The target is a bacterial cupin type-2 domain-containing protein.

Target sequence: MLTKFALADEAAGLTEFWSQRVLAAANGNLLKVAKGTRSTHWHSHDDQDETFVLLYGRMTIQLRDGDVPLTPGDLLVIPRGVEHCPRVDGDEAHFLLIGPDVTSTAAGGKPDWSALPADDGAAQAGA

Starting nanobody, numbered sequentially along the chain: EVQLVESGGGLVQAGGSLRLSCVASGITSHLLMMAWYRQPPGNERDWVATILEDKAKYADSVKGRFTVSRDNAKNTLYLQMNSLEPEDTATYYCWDDYHQIWGQGTLVTVSS

Structure prediction before any mutation:
């Protein structure tokens, strides 16, 4: 049975910010939705290029060399090793993440670099 | 709605083995990624193992001793625990990523 996902509905149903829900796996990649508020810490991923697709809201991907504003429908690939700090430019934003199934985050949705308790799941403002 | 129920916990001597089960019931069409966690008495909940479809990953502390598997026909996730040590004493929890839910846990006590 093939499963169709309405990405807007999947993202809207999330209960925790910055926590990724895996919807599907395809071609060695995970297809995940998440929602965010405020900002994450500055971080990078040495083991993946991360494709970021904004679904709802407004978000700026802060980079050391300059910021990339996103609106719904925009796509950005963040290459491995590139430091970034996503910032939500409103109340919340919803997004699709695509990357290889090679990270330790397969351990239930929270990456080690965000290893804050669930009550600290919202990222710090700024970077 | 989806519910997860763990079983198979109990008292076992060091060096022994146990197999834990986690049965998923309700609307279970999206059980793609599931995991085991454990909470030692008085401590935080720690990741143990994750299964994505048929691929498994393990915490370093359990590699080679624990095996995660599942039976999709029975909507059941398993954790085979071998060569148990007193440090494995914990309440073990099943997690389903898609539904973002925990089971109620099953206690494993490993005696010296």
């Amino acid at each position: 049975m093939l499963t169709k996902f309405a990405l807007a509905d999947e993202a809207a149903g999330l209960t925790e910010f910055w926590s990724q829900r895996v919807l599907a796996a395809a071609n060695g990649n995970l297809l995940k939705v998440a929602k965010g508020t405020r900002s994450t810490h500055w971080h990078s991923h040495d083991d993946q290029d991360e494709t970021f697709v904004l679904l709802y809201g407004r978000m700026t991907i802060q980079l050391r060399d300059g910021d990339v504003p996103l609106t719904p429908g925009d796509l950005l690939v963040i290459p491995r090793g590139v430091e970034h700090c996503p910032r939500v430019d409103g109340d919340e934003a919803h997004f699709l993440l695509i990357g290889p199934d090679v990270t330790s985050t397969a351990a239930g949705g929270k990456p080690d670099w965000s290893a804050l308790p669930a009550d600290d799941g919202a990222a710090q403002a700024g970077a | 709605e989806v519910q997860l129920v763990e079983s198979g916990g109990g008292l076992v001597q060091a060096g022994g083995s146990l197999r834990l089960s986690c049965v998923a019931s309700g609307i279970t069409s999206h059980l793609l990624m599931m995991a085991w966690y454990r909470q030692p008495p008085g401590n935080e909940r720690d990741w143990v193992a994750t299964i994505l479809e048929d691929k498994a990953k393990y915490a370093d502390s359990v590699k080679g001793r624990f095996t995660v598997s599942r039976d999709n026909a029975k909507n059941t996730l398993y954790l085979q625990m071998n060569s148990l040590e007193p440090e494995d004493t914990a309440t073990y929890y099943c997690w389903d990523d898609y539904h973002q839910i925990w089971g109620q846990g099953t206690l494993v006590t490993v005696s010296s």

All structures and binding changes here are computed predictions, not laboratory measurements.

## Round 1: Y98I

Y98I yields a binder predicted to grip the target less firmly than the starting design. The binder's Y98, in CDR3, lies against target E10, R21 and L23, hydrogen-bonding to E10 and, through its backbone, to R21. Isoleucine lacks the ring and hydroxyl, which may explain why the variant cannot be placed reliably. Y98 stays.

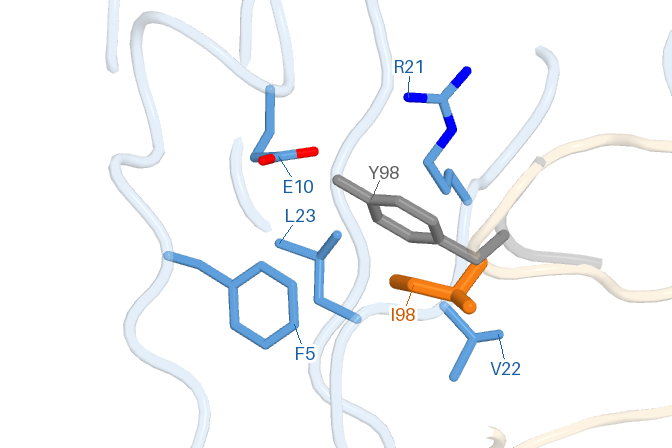
Y98I near target E10, R21 and L23, with the old side chain gray, the new one orange and target residues blue. These views use one predicted model apiece and draw its polar contacts as dashes; a bond that most other predictions lack is treated as absent in the text.

## Round 2: S29K and K55N

Together, S29K in CDR1 and K55N in CDR2 strengthen predicted binding. S29 has no lasting contact, whereas the longer lysine reaches target T3 and F5 and hydrogen-bonds to the backbone of K4. K55N gives up only a glancing touch on target D101. The lysine's reach is a plausible cause, though neither replacement is tested alone. Both carry forward.

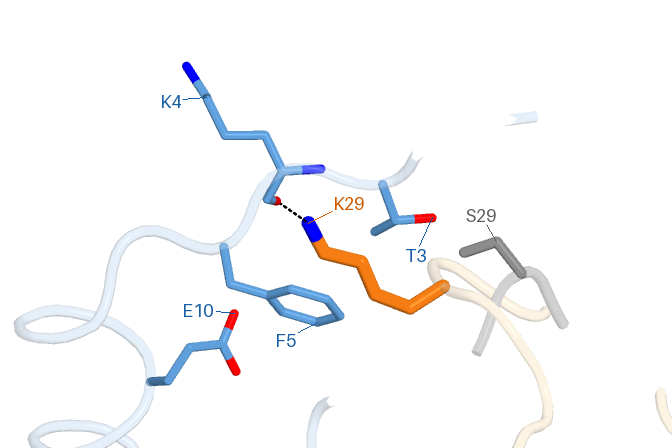
S29K near target T3, K4 and F5.

## Round 3: K29R and Y98E

The K29R, Y98E variant performs far worse than the running best in the prediction. Its position is uncertain, leaving K29's hold on target T3 to F5 without a clear successor. Glutamate at binder position 98 also brings a negative charge toward target E10, a possible repulsion. Both are dropped.

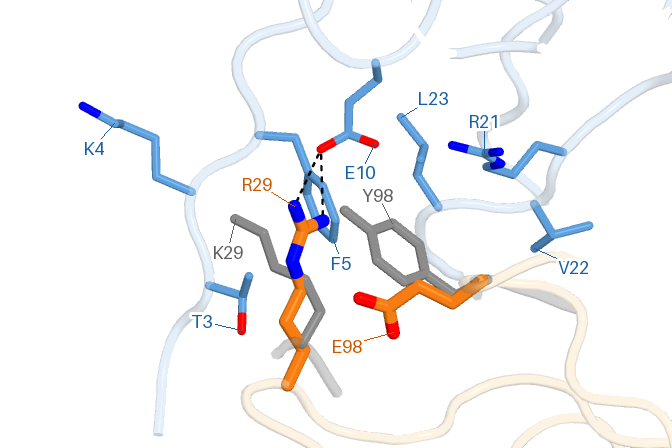
Y98E and K29R with target T3, F5, E10 and R21.

## Round 4: E53I and D97L

For E53I with D97L, predicted binding is much lower. No dependable arrangement emerges. The binder's E53 only grazes target A25, but D97 hydrogen-bonds to the backbone of target V22. Leucine's side chain cannot do that, making it the likelier culprit. Neither is kept.

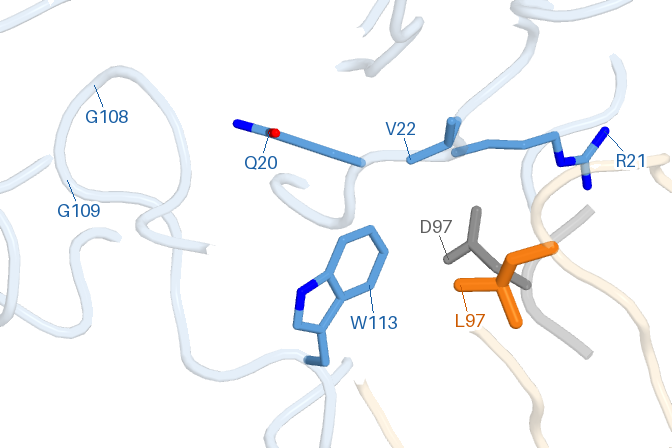
D97L near target Q20, R21 and V22.

## Round 5: T50D

Relative to the running best, T50D makes the predicted interaction weaker. The binder's T50, in CDR2, has no regular target partner, and the variant docks uncertainly, so contacts do not explain the loss. T50 stays.

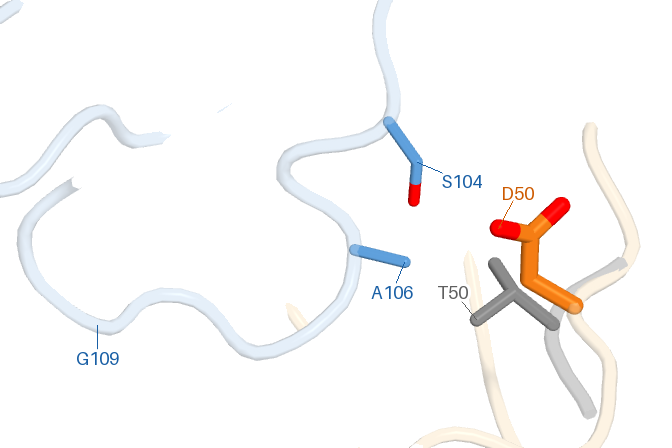
T50D with target S104, A106 and G109.

## Round 6: A56L

A56L yields a binder expected to grip the target more firmly than the running best. Neither side chain at this CDR2 position makes lasting target contact, but the binder shifts. Its M33 now meets target V102, Y37 meets A107, and W95 meets A106, while L52 leaves target D101 and D97 stops resting against V22. The benefit seems indirect, perhaps from better nonpolar contact with that target loop. A56L is kept.

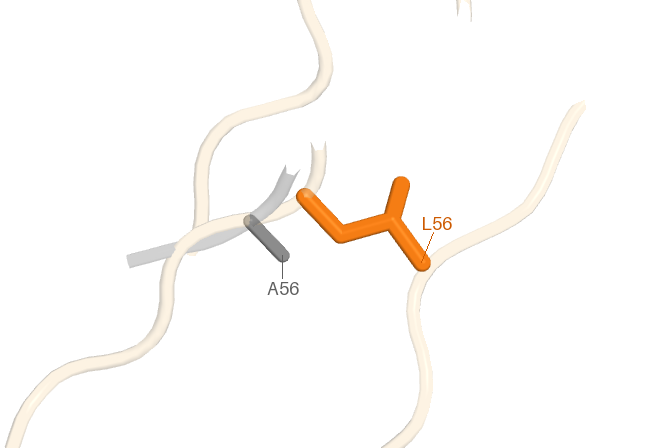
A56L, with no target residue close enough to draw.

## Round 7: K57H and Y98Q

K57H in CDR2, paired with Y98Q in CDR3, greatly weakens modelled binding. The variant finds no reliable placement. The binder's K57 forms a salt bridge with target D101, which the shorter, mostly neutral histidine is unlikely to preserve, and glutamine removes Y98's ring. Either could be responsible, and both are discarded.

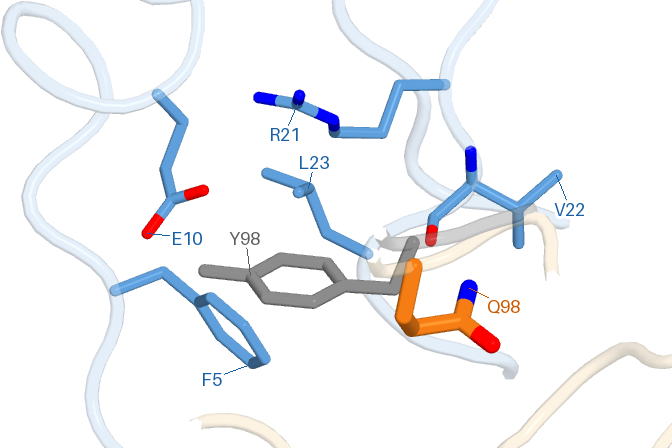
Y98Q laid onto the earlier design's pose, near target F5, E10, R21 and L23.

## Round 8: D97R

The D97R variant is predicted to perform far worse than the running best. The compact aspartate hydrogen-bonds to the backbone of target V22, whereas with arginine the complex is poorly defined. A long, positive side chain may not fit this spot beside target R21. D97 stays.

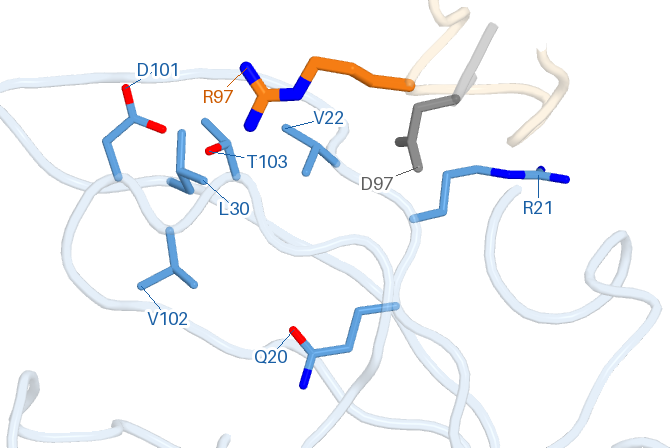
D97R near target Q20, R21, V22 and D101.

## Round 9: M33L and N55K

For M33L with N55K, computed binding is lower. The binder's M33 rests on target V22 and V102, which the shorter, branched leucine only brushes. The restored K55 touches target D101, and other contacts rearrange: binder Y37 gains a hydrogen bond to target A106's backbone, while Y98 loses its backbone bond to R21. Poorer filling at position 33 may contribute, but the effects cannot be separated. Neither is retained.

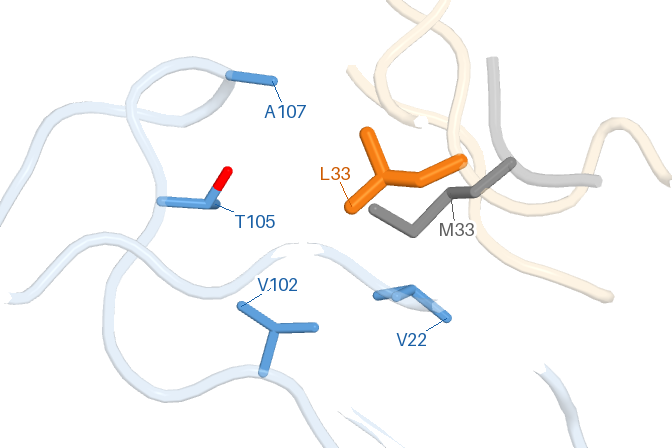
M33L near target V22, V102, T105 and A107.

## Round 10: L52N and Y98A

Relative to the running best, L52N with Y98A makes the modelled interaction much weaker. Polar asparagine is a poor chemical match for target L30, which the binder's L52 leans on, and alanine removes nearly all of Y98's side chain. Either loss could explain why the variant has no settled position. Both are dropped.

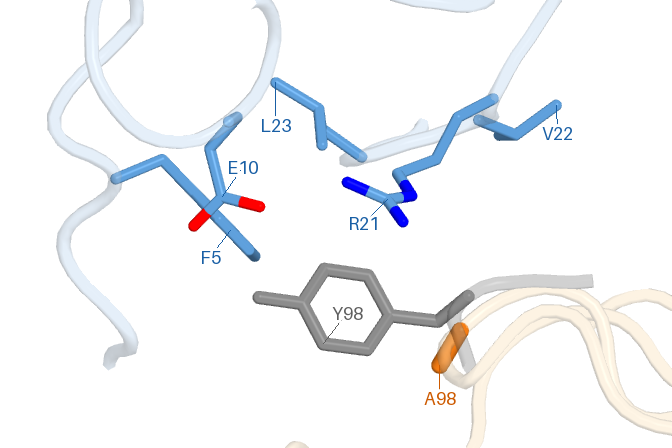
Y98A laid onto the earlier design's pose, near target F5, E10, R21 and L23.

## Round 11: D97G and Y98N

D97G with Y98N yields a binder predicted to grip far less firmly than the running best. Its placement is unresolved. Glycine has no side chain to bond to target V22's backbone, and asparagine probably cannot span target F5, E10, R21 and L23 as tyrosine does. Neither carries forward.

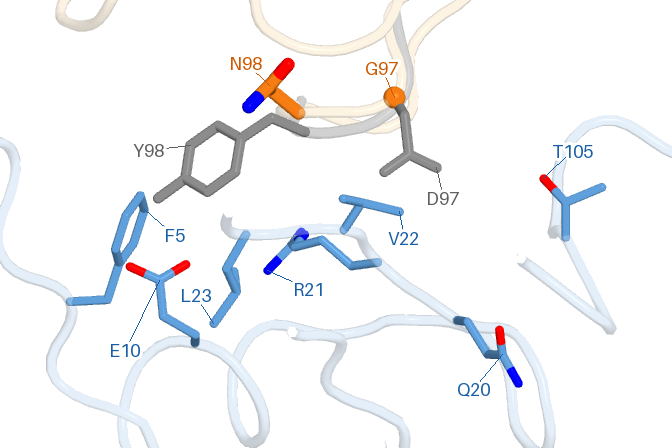
Y98N and D97G laid onto the earlier design's pose, near target E10, R21, V22 and L23.

## Round 12: H30N and Y98F

H30N in CDR1, combined with Y98F in CDR3, sharply weakens predicted binding. The new contacts cannot be read reliably. Phenylalanine keeps the ring but lacks the hydroxyl, suggesting that tyrosine's bond to target E10 matters. However, the binder's H30 also touches target F5 and bonds to L23's backbone, so the hydroxyl's role is not isolated. Both are discarded.

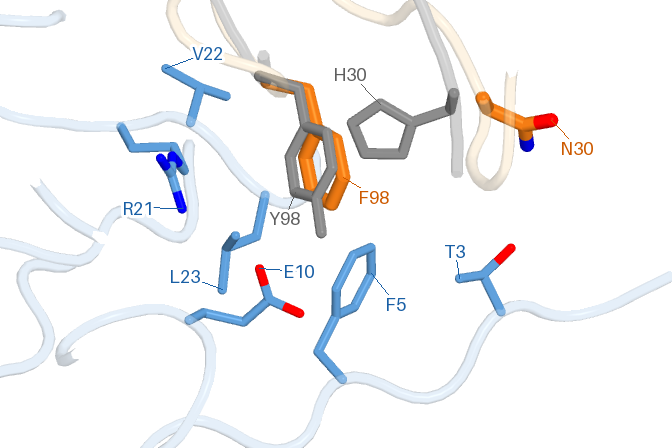
Y98F and H30N with target F5, E10, R21 and L23.

## Round 13: D54E and D97N

The D54E, D97N variant performs better than the running best in the prediction. Binder position 54 makes no lasting contact either way. N97 keeps the hydrogen bond to target V22's backbone, adds another to Q20's, and nestles against V22. An amide can both donate and accept hydrogen bonds, which plausibly suits this stretch of backbone, though D54E may contribute. Both are kept, even though binder K29 loses its bond to target K4 and H30 leaves F5 and L23.

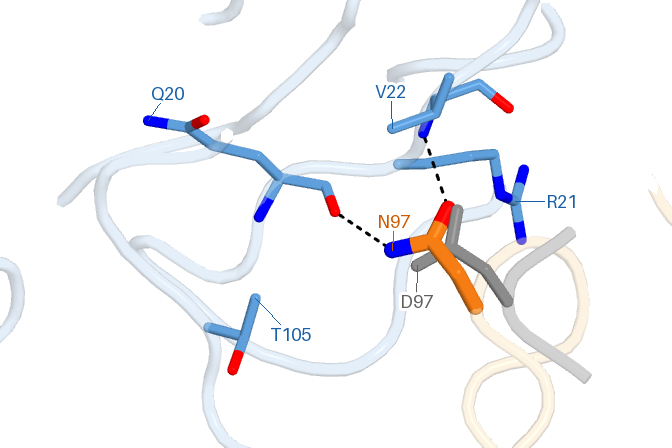
D97N near target Q20, R21 and V22.

## Round 14: N97S and Y98W

For N97S with Y98W, expected binding is far lower. No trustworthy arrangement is found. Serine may be too short to bridge the backbones of target Q20 and V22, and tryptophan is bulkier than tyrosine and has no hydroxyl to offer target E10. Both are dropped.

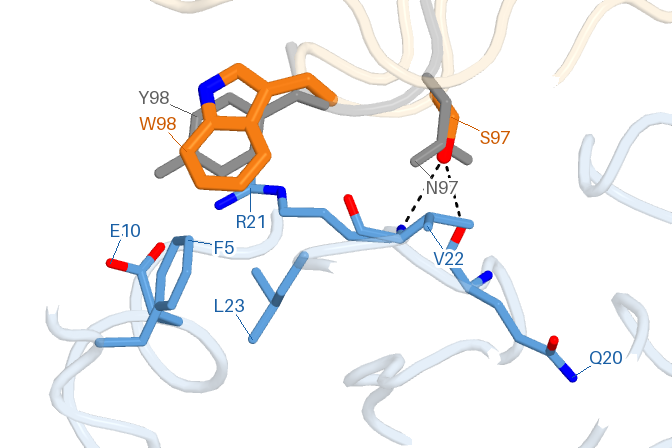
Y98W and N97S near target E10, Q20, R21 and V22.

## Round 15: H30R and A35Q

Relative to the running best, H30R with A35Q makes the predicted interaction stronger. Binder position 30 has no consistent partner before or after, and Q35 only skims target A107, which A35 does not regularly reach. Elsewhere, binder Q100 gains contact with target L14, while K29 loses a salt bridge to E10. These changes do not clearly explain the gain. Both replacements carry forward.

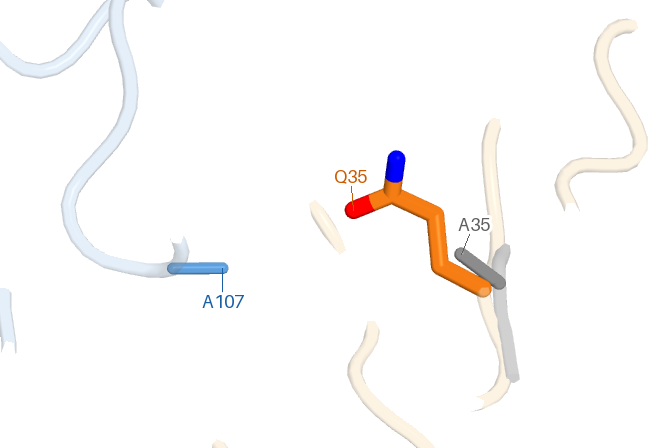
A35Q near target A107.

## Round 16: K29Y and L32V

K29Y with L32V yields a binder predicted to grip far less firmly than the running best. K29 rests on target F5, but tyrosine finds no lasting partner. L32 sits against target A24, whereas the shorter valine only grazes V22 and L23. The binder shifts, bringing its R30 onto target F5, apparently without compensating. Neither replacement is kept.

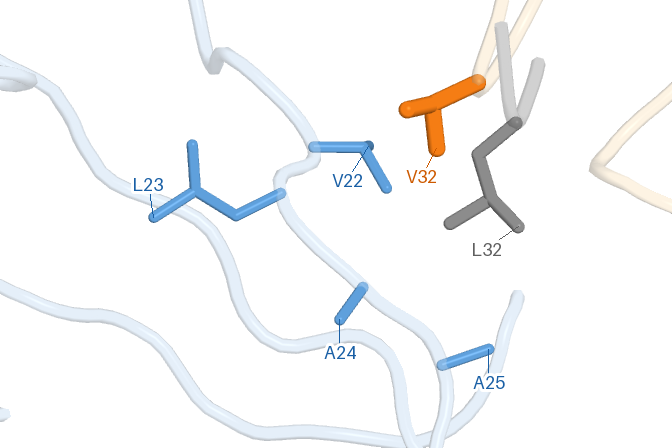
L32V near target V22, L23 and A24.

## The overall best design

The best design comes from round 15 and carries S29K, H30R, A35Q, D54E, K55N, A56L and D97N. It is predicted to bind far better than the start, with moderate confidence in the modelled interface.

Final sequence: EVQLVESGGGLVQAGGSLRLSCVASGITKRLLMMQWYRQPPGNERDWVATILEENLKYADSVKGRFTVSRDNAKNTLYLQMNSLEPEDTATYYCWDNYHQIWGQGTLVTVSS

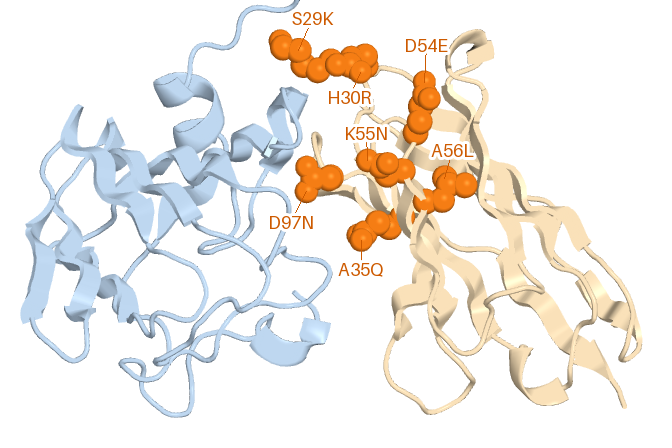
The final complex, with the target pale blue, the binder pale orange and side chains that differ from the start as orange spheres.

## What this target wants

The predictions favor a CDR3 anchored along target Q20 to L23. They favor tyrosine at binder position 98, lying against target R21 and L23 and bonding to E10. Every variant without it fares worse, although only Y98I tests the position alone. At binder position 97, they favor a compact polar group that bonds to the target backbone, with asparagine in the best design. The binder's Q100 extends this patch to target L14, S19 and Q20.

Around that anchor, the favored design keeps K57 as a positive partner for target D101 and K29's long side chain on target F5. Nonpolar L32, M33 and L52 meet target A24, V102 and L30, respectively, while the binder's aromatic Y37, W95 and W102 gather around target A107. Support for these choices comes from modelled contacts and, for some, paired replacements.

The predictions disfavor replacing the binder's Y98 or introducing arginine at 97 or aspartate at 50 and, less certainly, shortening side chains 32 and 33. Positions without direct contact still deserve testing, since A56L improves predicted binding from outside the interface.